# Minibinder variants against an integration host factor-like protein

Target, an integration host factor-like helix-two turn-helix domain-containing protein from Actinomycetes: MSIPTLSPEQLSAAREAATRARRARADLKARLRNGQISLGQALDEAAADDVLAHVKVVDLLKSLPRVGEKRAGEIMERLDIAPNRRLRGLGRHQAAGLRAEFPPTDK

Starting minibinder, 78 residues: PRLTEKNKKILLDYLEEYFIAVERGDPKADDIRSTIFDLWKILGIERLYDQILVPLEDGAFKSKDEFQKYAKKVLDQQ

This is the structural model for those sequences.
């Protein structure tokens, strides 16, 4: 008795889901860049959404105004975050460090 | 057991493709990765992200062969 091989439909659905995931992650970064959400709010969304949790930490930081590759790298090195780490892989202390680095602006 | 040998081969082939794409800086790496994760959801094994992909992305493997042996070992336990 055998479990069925992944169907062509399942393989196609997985590729289509990958496209939607890319779009959702781009939207998160755009909202951060536009000031529509804070870094902490972006981290909260990622904690609730597996698709968003796969964003690279460096890419999220570079979406913040005035944060480029150099500054993002310095922050990550200080917090002991690996260069390719994704949001899902952040430890509790690393996430707290990022929130502290970029506190929400008062409105 | 949920994984057939055919499904293991499909998954291992995608994981190998992902390793190579990451090594080369290929822009399609993220699409391959997202496809792997969705296939894992379909198969009910998305927990393997922490066991396989996180170590890969953190640089735990020095070679493709080392990664493939490890990935196969983990998949064989499913």
């Amino acid at each position: 008795m055998s479990i069925p091989t992944l169907s062509p439909e399942q393989l196609s659905a997985a590729r289509e889901a990958a496209t939607r995931a890319r779009r959702a992650r781009a939207d998160l970064k755009a909202r951060l860049r536009n000031g529509q959400i804070s870094l902490g709010q972006a981290l909260d969304e990622a904690a609730a959404d597996d698709v968003l949790a796969h964003v690279k930490v460096v890419d999220l930081l570079k979406s913040l105004p005035r944060v480029g590759e150099k500054r993002a790298g310095e922050i990550m090195e200080r917090l002991d975050i690996a260069p390719n780490r994704r949001l899902r892989g952040l430890g509790r202390h690393q996430a707290a460090g990022l929130r502290a680095e970029f506190p929400p602006t008062d409105k | 057991p949920r994984l057939t040998e055919k499904n293991k081969k499909i998954l291992l082939d995608y994981l190998e493709e992902y390793f190579i794409a990451v090594e080369r800086g290929d822009p399609k790496a993220d699409d391959i990765r997202s496809t792997i994760f969705d296939l894992w959801k379909i198969l009910g094994i998305e927990r393997l992200y922490d066991q396989i992909l996180v170590p890969l992305e953190d640089g735990a493997f020095k070679s493709k062969d080392e990664f493939q042996k490890y990935a196969k070992k983990v998949l064989d336990q499913q």

The target site ran from a largely nonpolar stretch (L6, L11, A14, A18) to a polar patch containing D50, H54 and the arginines R22, R25, R86 and R88. Binder helix 2 spanned both, while helix 1 met the target's N-terminal loop and helix 3 faced the polar patch.

All structures and binding effects here were computed rather than measured. Each trial was made from and compared with the template, the best design up to that point.

## The binder's N-terminus and central helix

Trial 1, R2->F, was predicted to leave affinity about as it was. In the binder's N-terminal loop, R2 had only grazed target I3. F2 made a backbone-to-backbone hydrogen bond with I3, which requires no particular side chain. The template was kept.

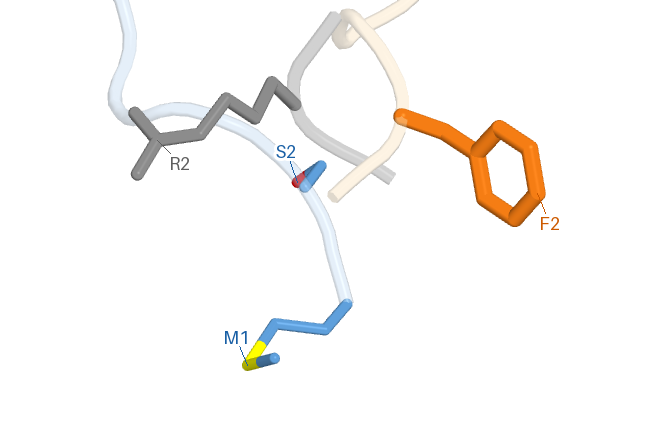
R2->F near target M1 and S2, with the old binder laid onto the new pose, the old side chain gray, the new one orange and target residues blue. Only one of the repeated predictions is pictured each time, with dashes for its possible hydrogen bonds; the text goes by what most predictions agree on, which may be fewer bonds.

Trial 2 examined R2->S/L39->F, and the result was a loss in modelled binding. Binder L39, on helix 2, had rested against target L6, L11 and A14, but the variant could not be placed reliably. Phenylalanine may have been too bulky there, although its effect could not be separated from that of the serine. Neither mutation was kept.

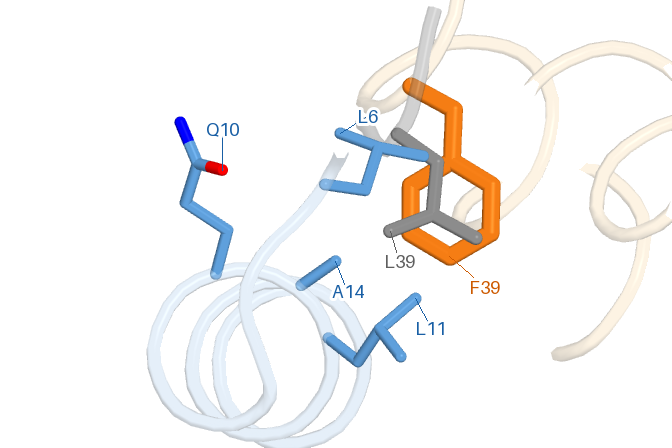
L39->F with target L6, Q10, L11 and A14.

In trial 3, the D38->N variant was predicted to bind far more avidly than the template. On helix 2, N38 kept the aspartate's packing against target A14 and added a hydrogen bond to that residue's backbone. Binder D30 also gained a salt bridge with target R25. An amide can donate a hydrogen bond where a carboxylate cannot, and it is easier to bury against alanine, which plausibly explained the gain. This variant became the template.

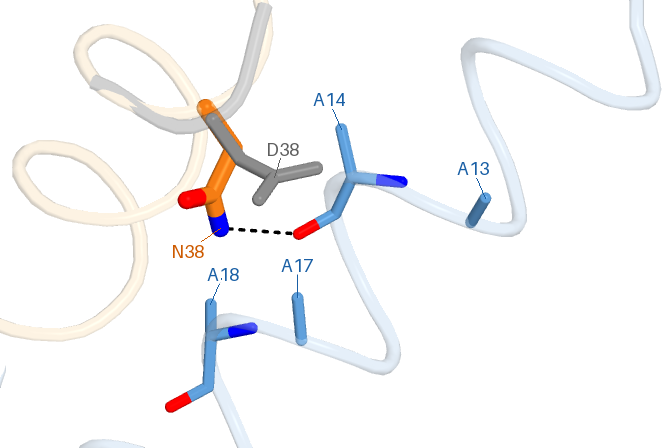
D38->N with target A13, A14, A17 and A18.

The computed binding call for trial 4, I42->E, was a loss. Binder I42, on helix 2, had leaned on target Q10, and glutamate kept that contact while adding a hydrogen bond. The bond probably did not repay the cost of partly burying a charge. I42 was retained.

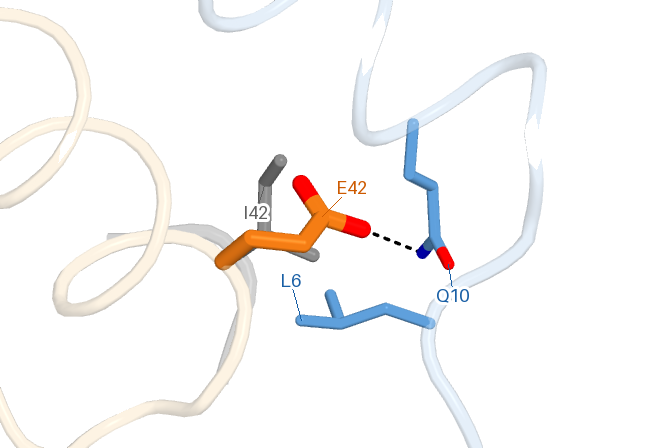
I42->E with target L6 and Q10.

## The target's arginines and H54

Upon D30->E in trial 5, the complex was predicted to form about as readily. Binder D30, on helix 2, had paired with target R25 and R86, whereas E30 paired only with R86, and binder D31 lost its packing against target R22. Either acid appeared adequate beside R86. The template was unchanged.

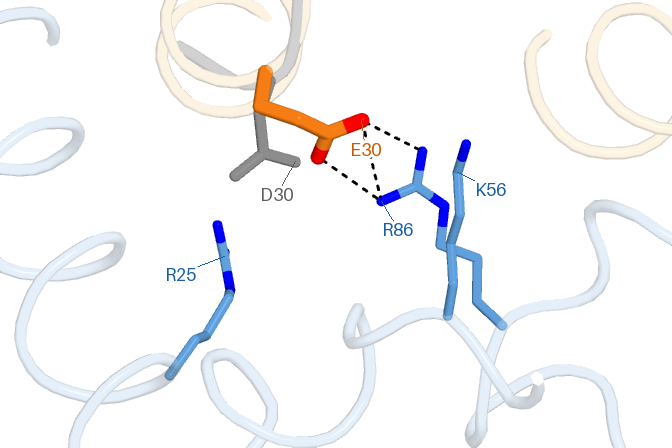
D30->E with target R25, K56 and R86.

According to the model, R33->K in trial 6 greatly diminished binding. Binder R33, on helix 2, had hydrogen-bonded to target H54 and lain against H54 and R86. Lysine lost those contacts but stayed near the like charge of R86, and binder K41 lost a salt bridge with target D50. Arginine's flat guanidinium group may have offset a repulsion that lysine could not. The mutation was dropped.

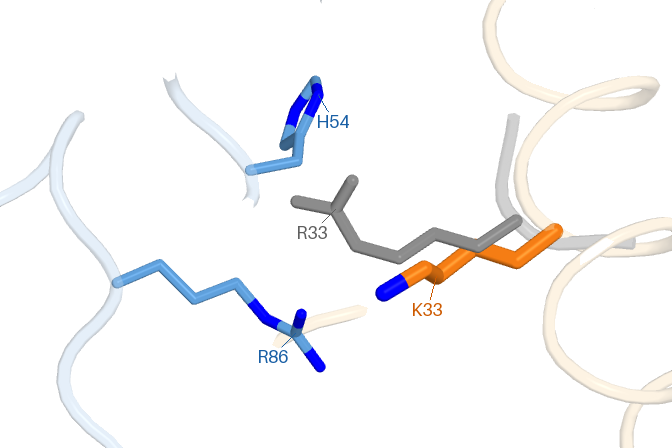
R33->K with target H54 and R86.

Trial 7, D31->S, sharply weakened predicted affinity. On helix 2, D31 had packed against target R22 and formed a salt bridge with it, while serine offered only a hydrogen bond. Binder L43 also lost contact with target I3. The result suggested that R22 needed a charged partner, and D31 stayed.

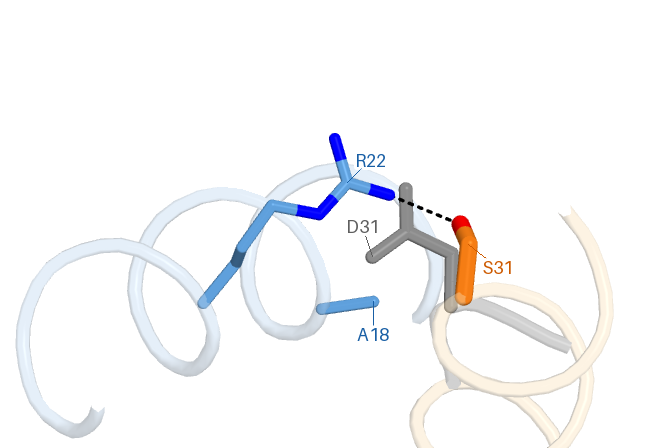
D31->S with target A18 and R22.

Trial 8 examined D30->E/F37->Y, and modelled binding showed a gain over the template. Binder F37, on helix 2, had rested on target H54. Tyrosine preserved that contact and added packing and a hydrogen bond to target D50, while binder E30 again paired only with target R86. Since D30->E alone had been neutral on the same template, the tyrosine hydroxyl was the likelier source of the gain. Both mutations were carried forward.

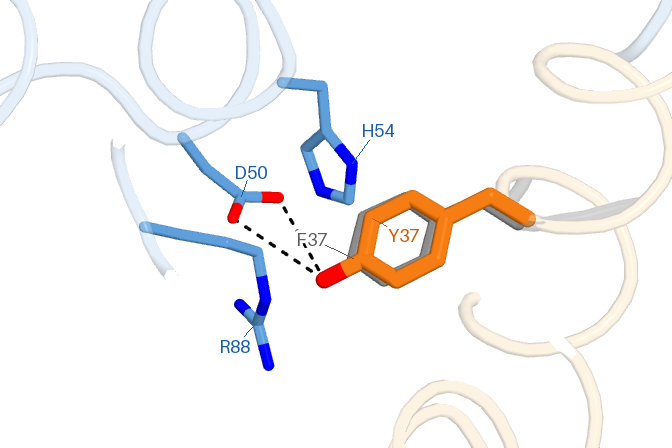
F37->Y with target D50, H54 and R88.

In trial 9, the Y49->E variant was predicted to bind more avidly than the template. On helix 3, glutamate kept the tyrosine's packing against target H54 and R88, and added a hydrogen bond to H54 and a salt bridge with R88. These apparently outweighed the loss of binder R33's contacts with H54 and of a hydrogen bond from binder Y14 to target R15. E49 entered the template.

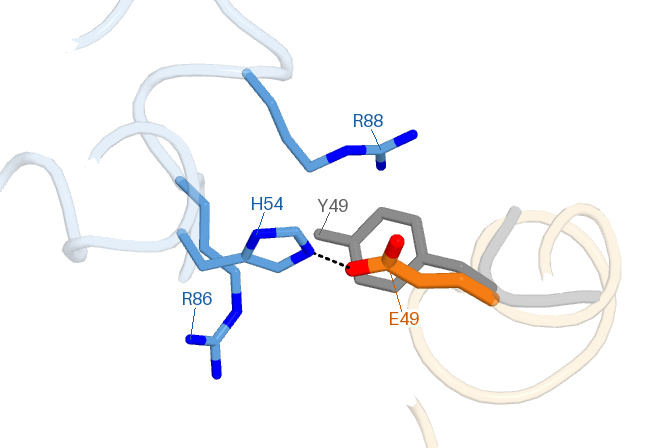
Y49->E with target H54, R86 and R88.

## The target's N-terminal stretch and the binder's periphery

The computed call for trial 10, W40->F, was essentially no change in binding. Neither ring at this helix 2 position made a persistent target contact. Binder Y14 and T35 picked up contacts with target R15, without evident benefit. W40 was retained.

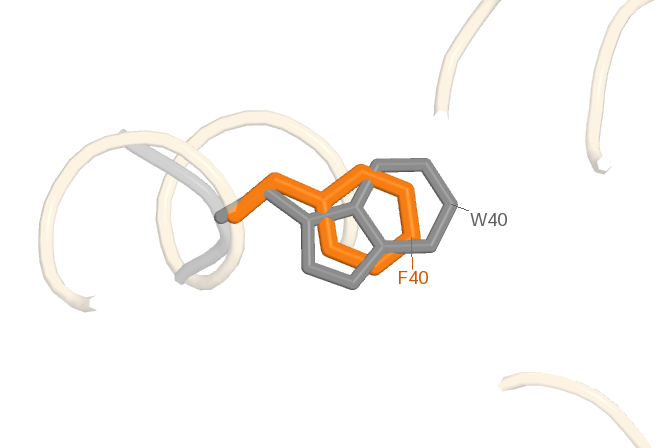
W40->F, with no target residue near enough to draw.

Upon K6->L in trial 11, the modelled complex formed about as readily. Both side chains lay against target T5 from helix 1, suggesting that this contact did not depend on charge. Binder Y14 regained its hydrogen bond to target R15. The template stood.

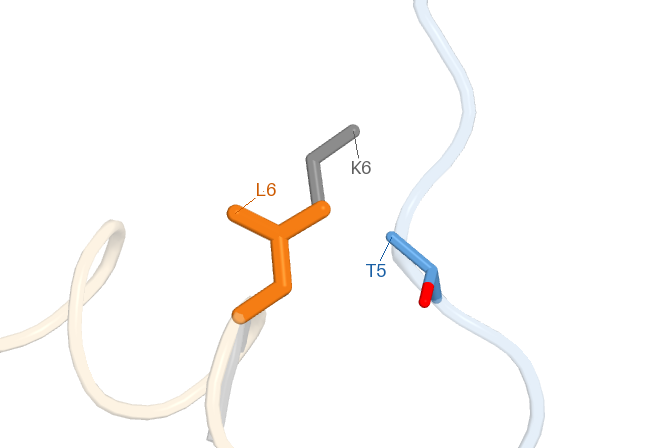
K6->L with target T5.

According to the model, L39->K/D50->A in trial 12 greatly diminished binding. The mutations put a charge where binder L39 had met target L6, L11 and A14, and removed the helix 3 acid that had paired with target R88. No dependable bound arrangement emerged, and this trial alone could not divide the blame. Both were discarded.

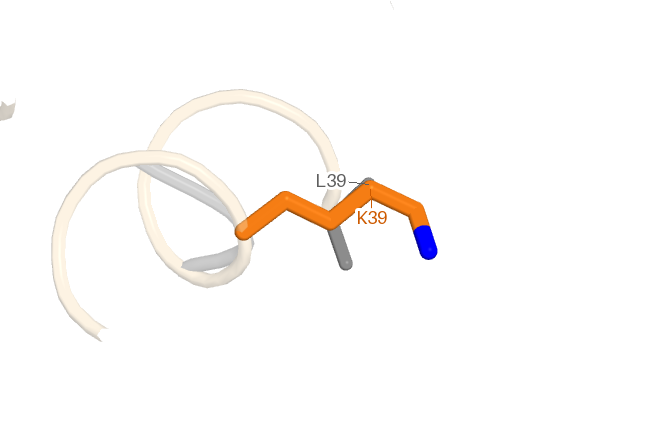
L39->K, with the old binder laid onto the new pose and no target residue near enough to draw.

Trial 13, P1->I, left predicted affinity roughly as it was. The binder's terminal proline had touched target I3, whereas isoleucine found no lasting partner. The bond from binder Y14 to target R15 reappeared. The terminal contact seemed dispensable, and the template was kept.

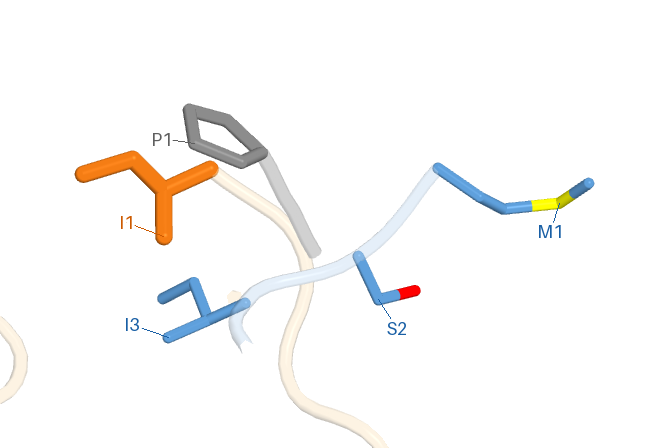
P1->I with target M1, S2 and I3.

Trial 14 examined I10->M/Y37->Q, and the result was a large loss in computed binding. On helix 1, M10 reached target L11 as well as L6, but Q37 gave up the tyrosine's contacts with target D50 and H54. Nearby packing also shifted: target L6 gained binder I42 and lost binder L39, and binder N7 no longer lay against target T5. Either the missing ring or this rearrangement could have been responsible. Neither mutation was kept.

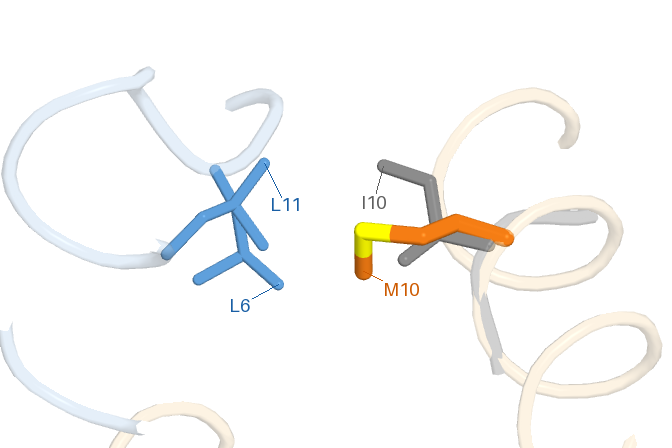
I10->M with target L6 and L11.

In trial 15, the L43->R variant was predicted to bind far less avidly than the template. On helix 2, arginine still touched target L6, as leucine had, and added a hydrogen bond to the backbone of target P4. Binder R2 gained packing against target I3, while binder T35 lost target A14. A charge among nonpolar side chains probably cost more than the new bond returned. L43 stayed.

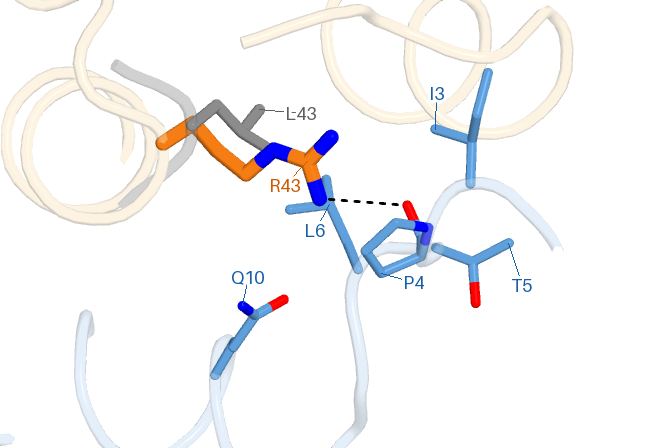
L43->R with target I3, P4, T5, L6 and Q10.

The modelled binding call for trial 16, S63->N, was no real change. Neither residue in this binder loop engaged the target consistently, and the template was retained.

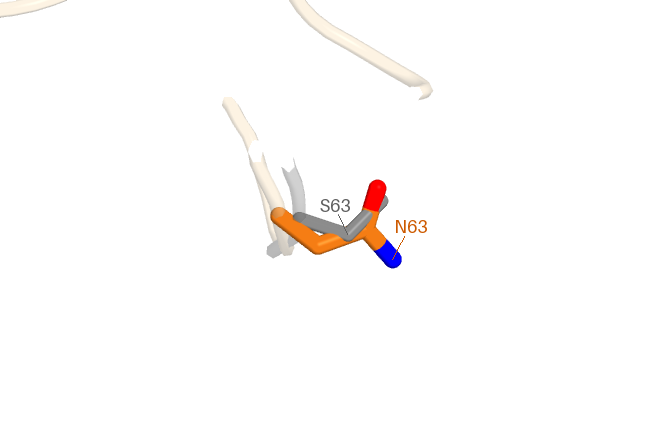
S63->N, with no target residue near enough to draw.

Upon L39->K alone in trial 17, the complex was predicted to form far less readily. Again the binder could not be placed with confidence, presumably because target L6, L11 and A14 offered nothing to compensate a buried charge. The lysine was thus sufficient for a loss like that in trial 12, leaving the effect of binder D50->A unresolved. The mutation was dropped.

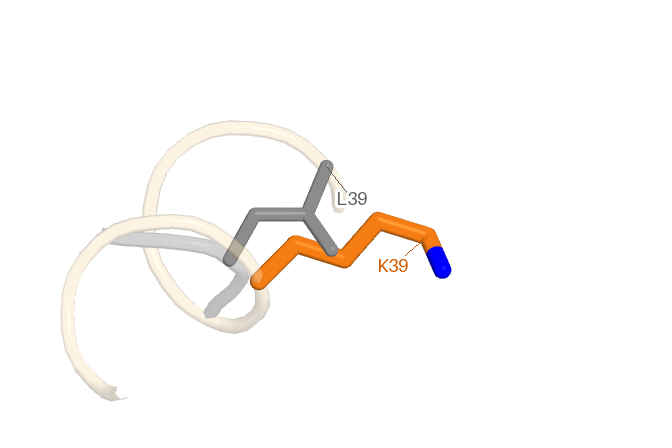
L39->K, with the old binder overlaid on the new pose and no target residue close enough to show.

## The interface as a whole

The best design came from trial 9. It carried D30->E/F37->Y/D38->N/Y49->E and had a confidently modelled interface, with predicted binding far better than that of the start.

Final sequence: PRLTEKNKKILLDYLEEYFIAVERGDPKAEDIRSTIYNLWKILGIERLEDQILVPLEDGAFKSKDEFQKYAKKVLDQQ

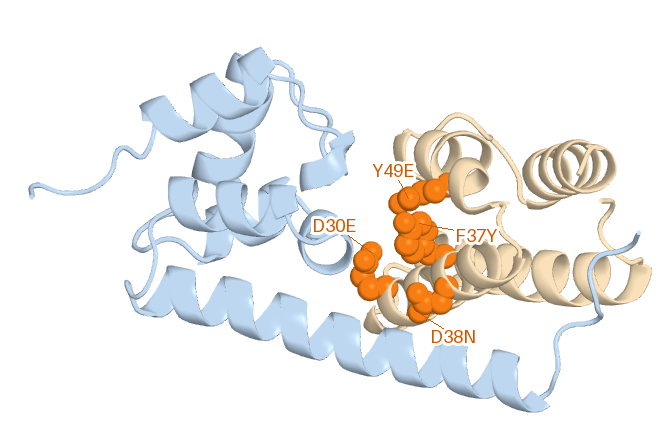
The whole final complex, with the target pale blue, the binder pale orange and side chains that differ from the start as orange spheres.

Along the target's nonpolar stretch, the predictions favored aliphatic side chains at binder L39, I42 and L43, with the neutral amide of N38 bonding to the backbone of target A14. At the polar patch they favored acids facing arginines: binder D31 against target R22, E49 against target R88 and H54, and either acid at position 30 against target R86. They also preferred arginine to lysine at binder position 33, and tyrosine at position 37 to reach both target H54 and D50.

The single substitutions at binder positions 1, 2, 6, 40 and 63 made little predicted difference. The predictions argued against removing the charge of binder D31, and against placing a charge at position 39, 42 or 43, even where it brought a new hydrogen bond.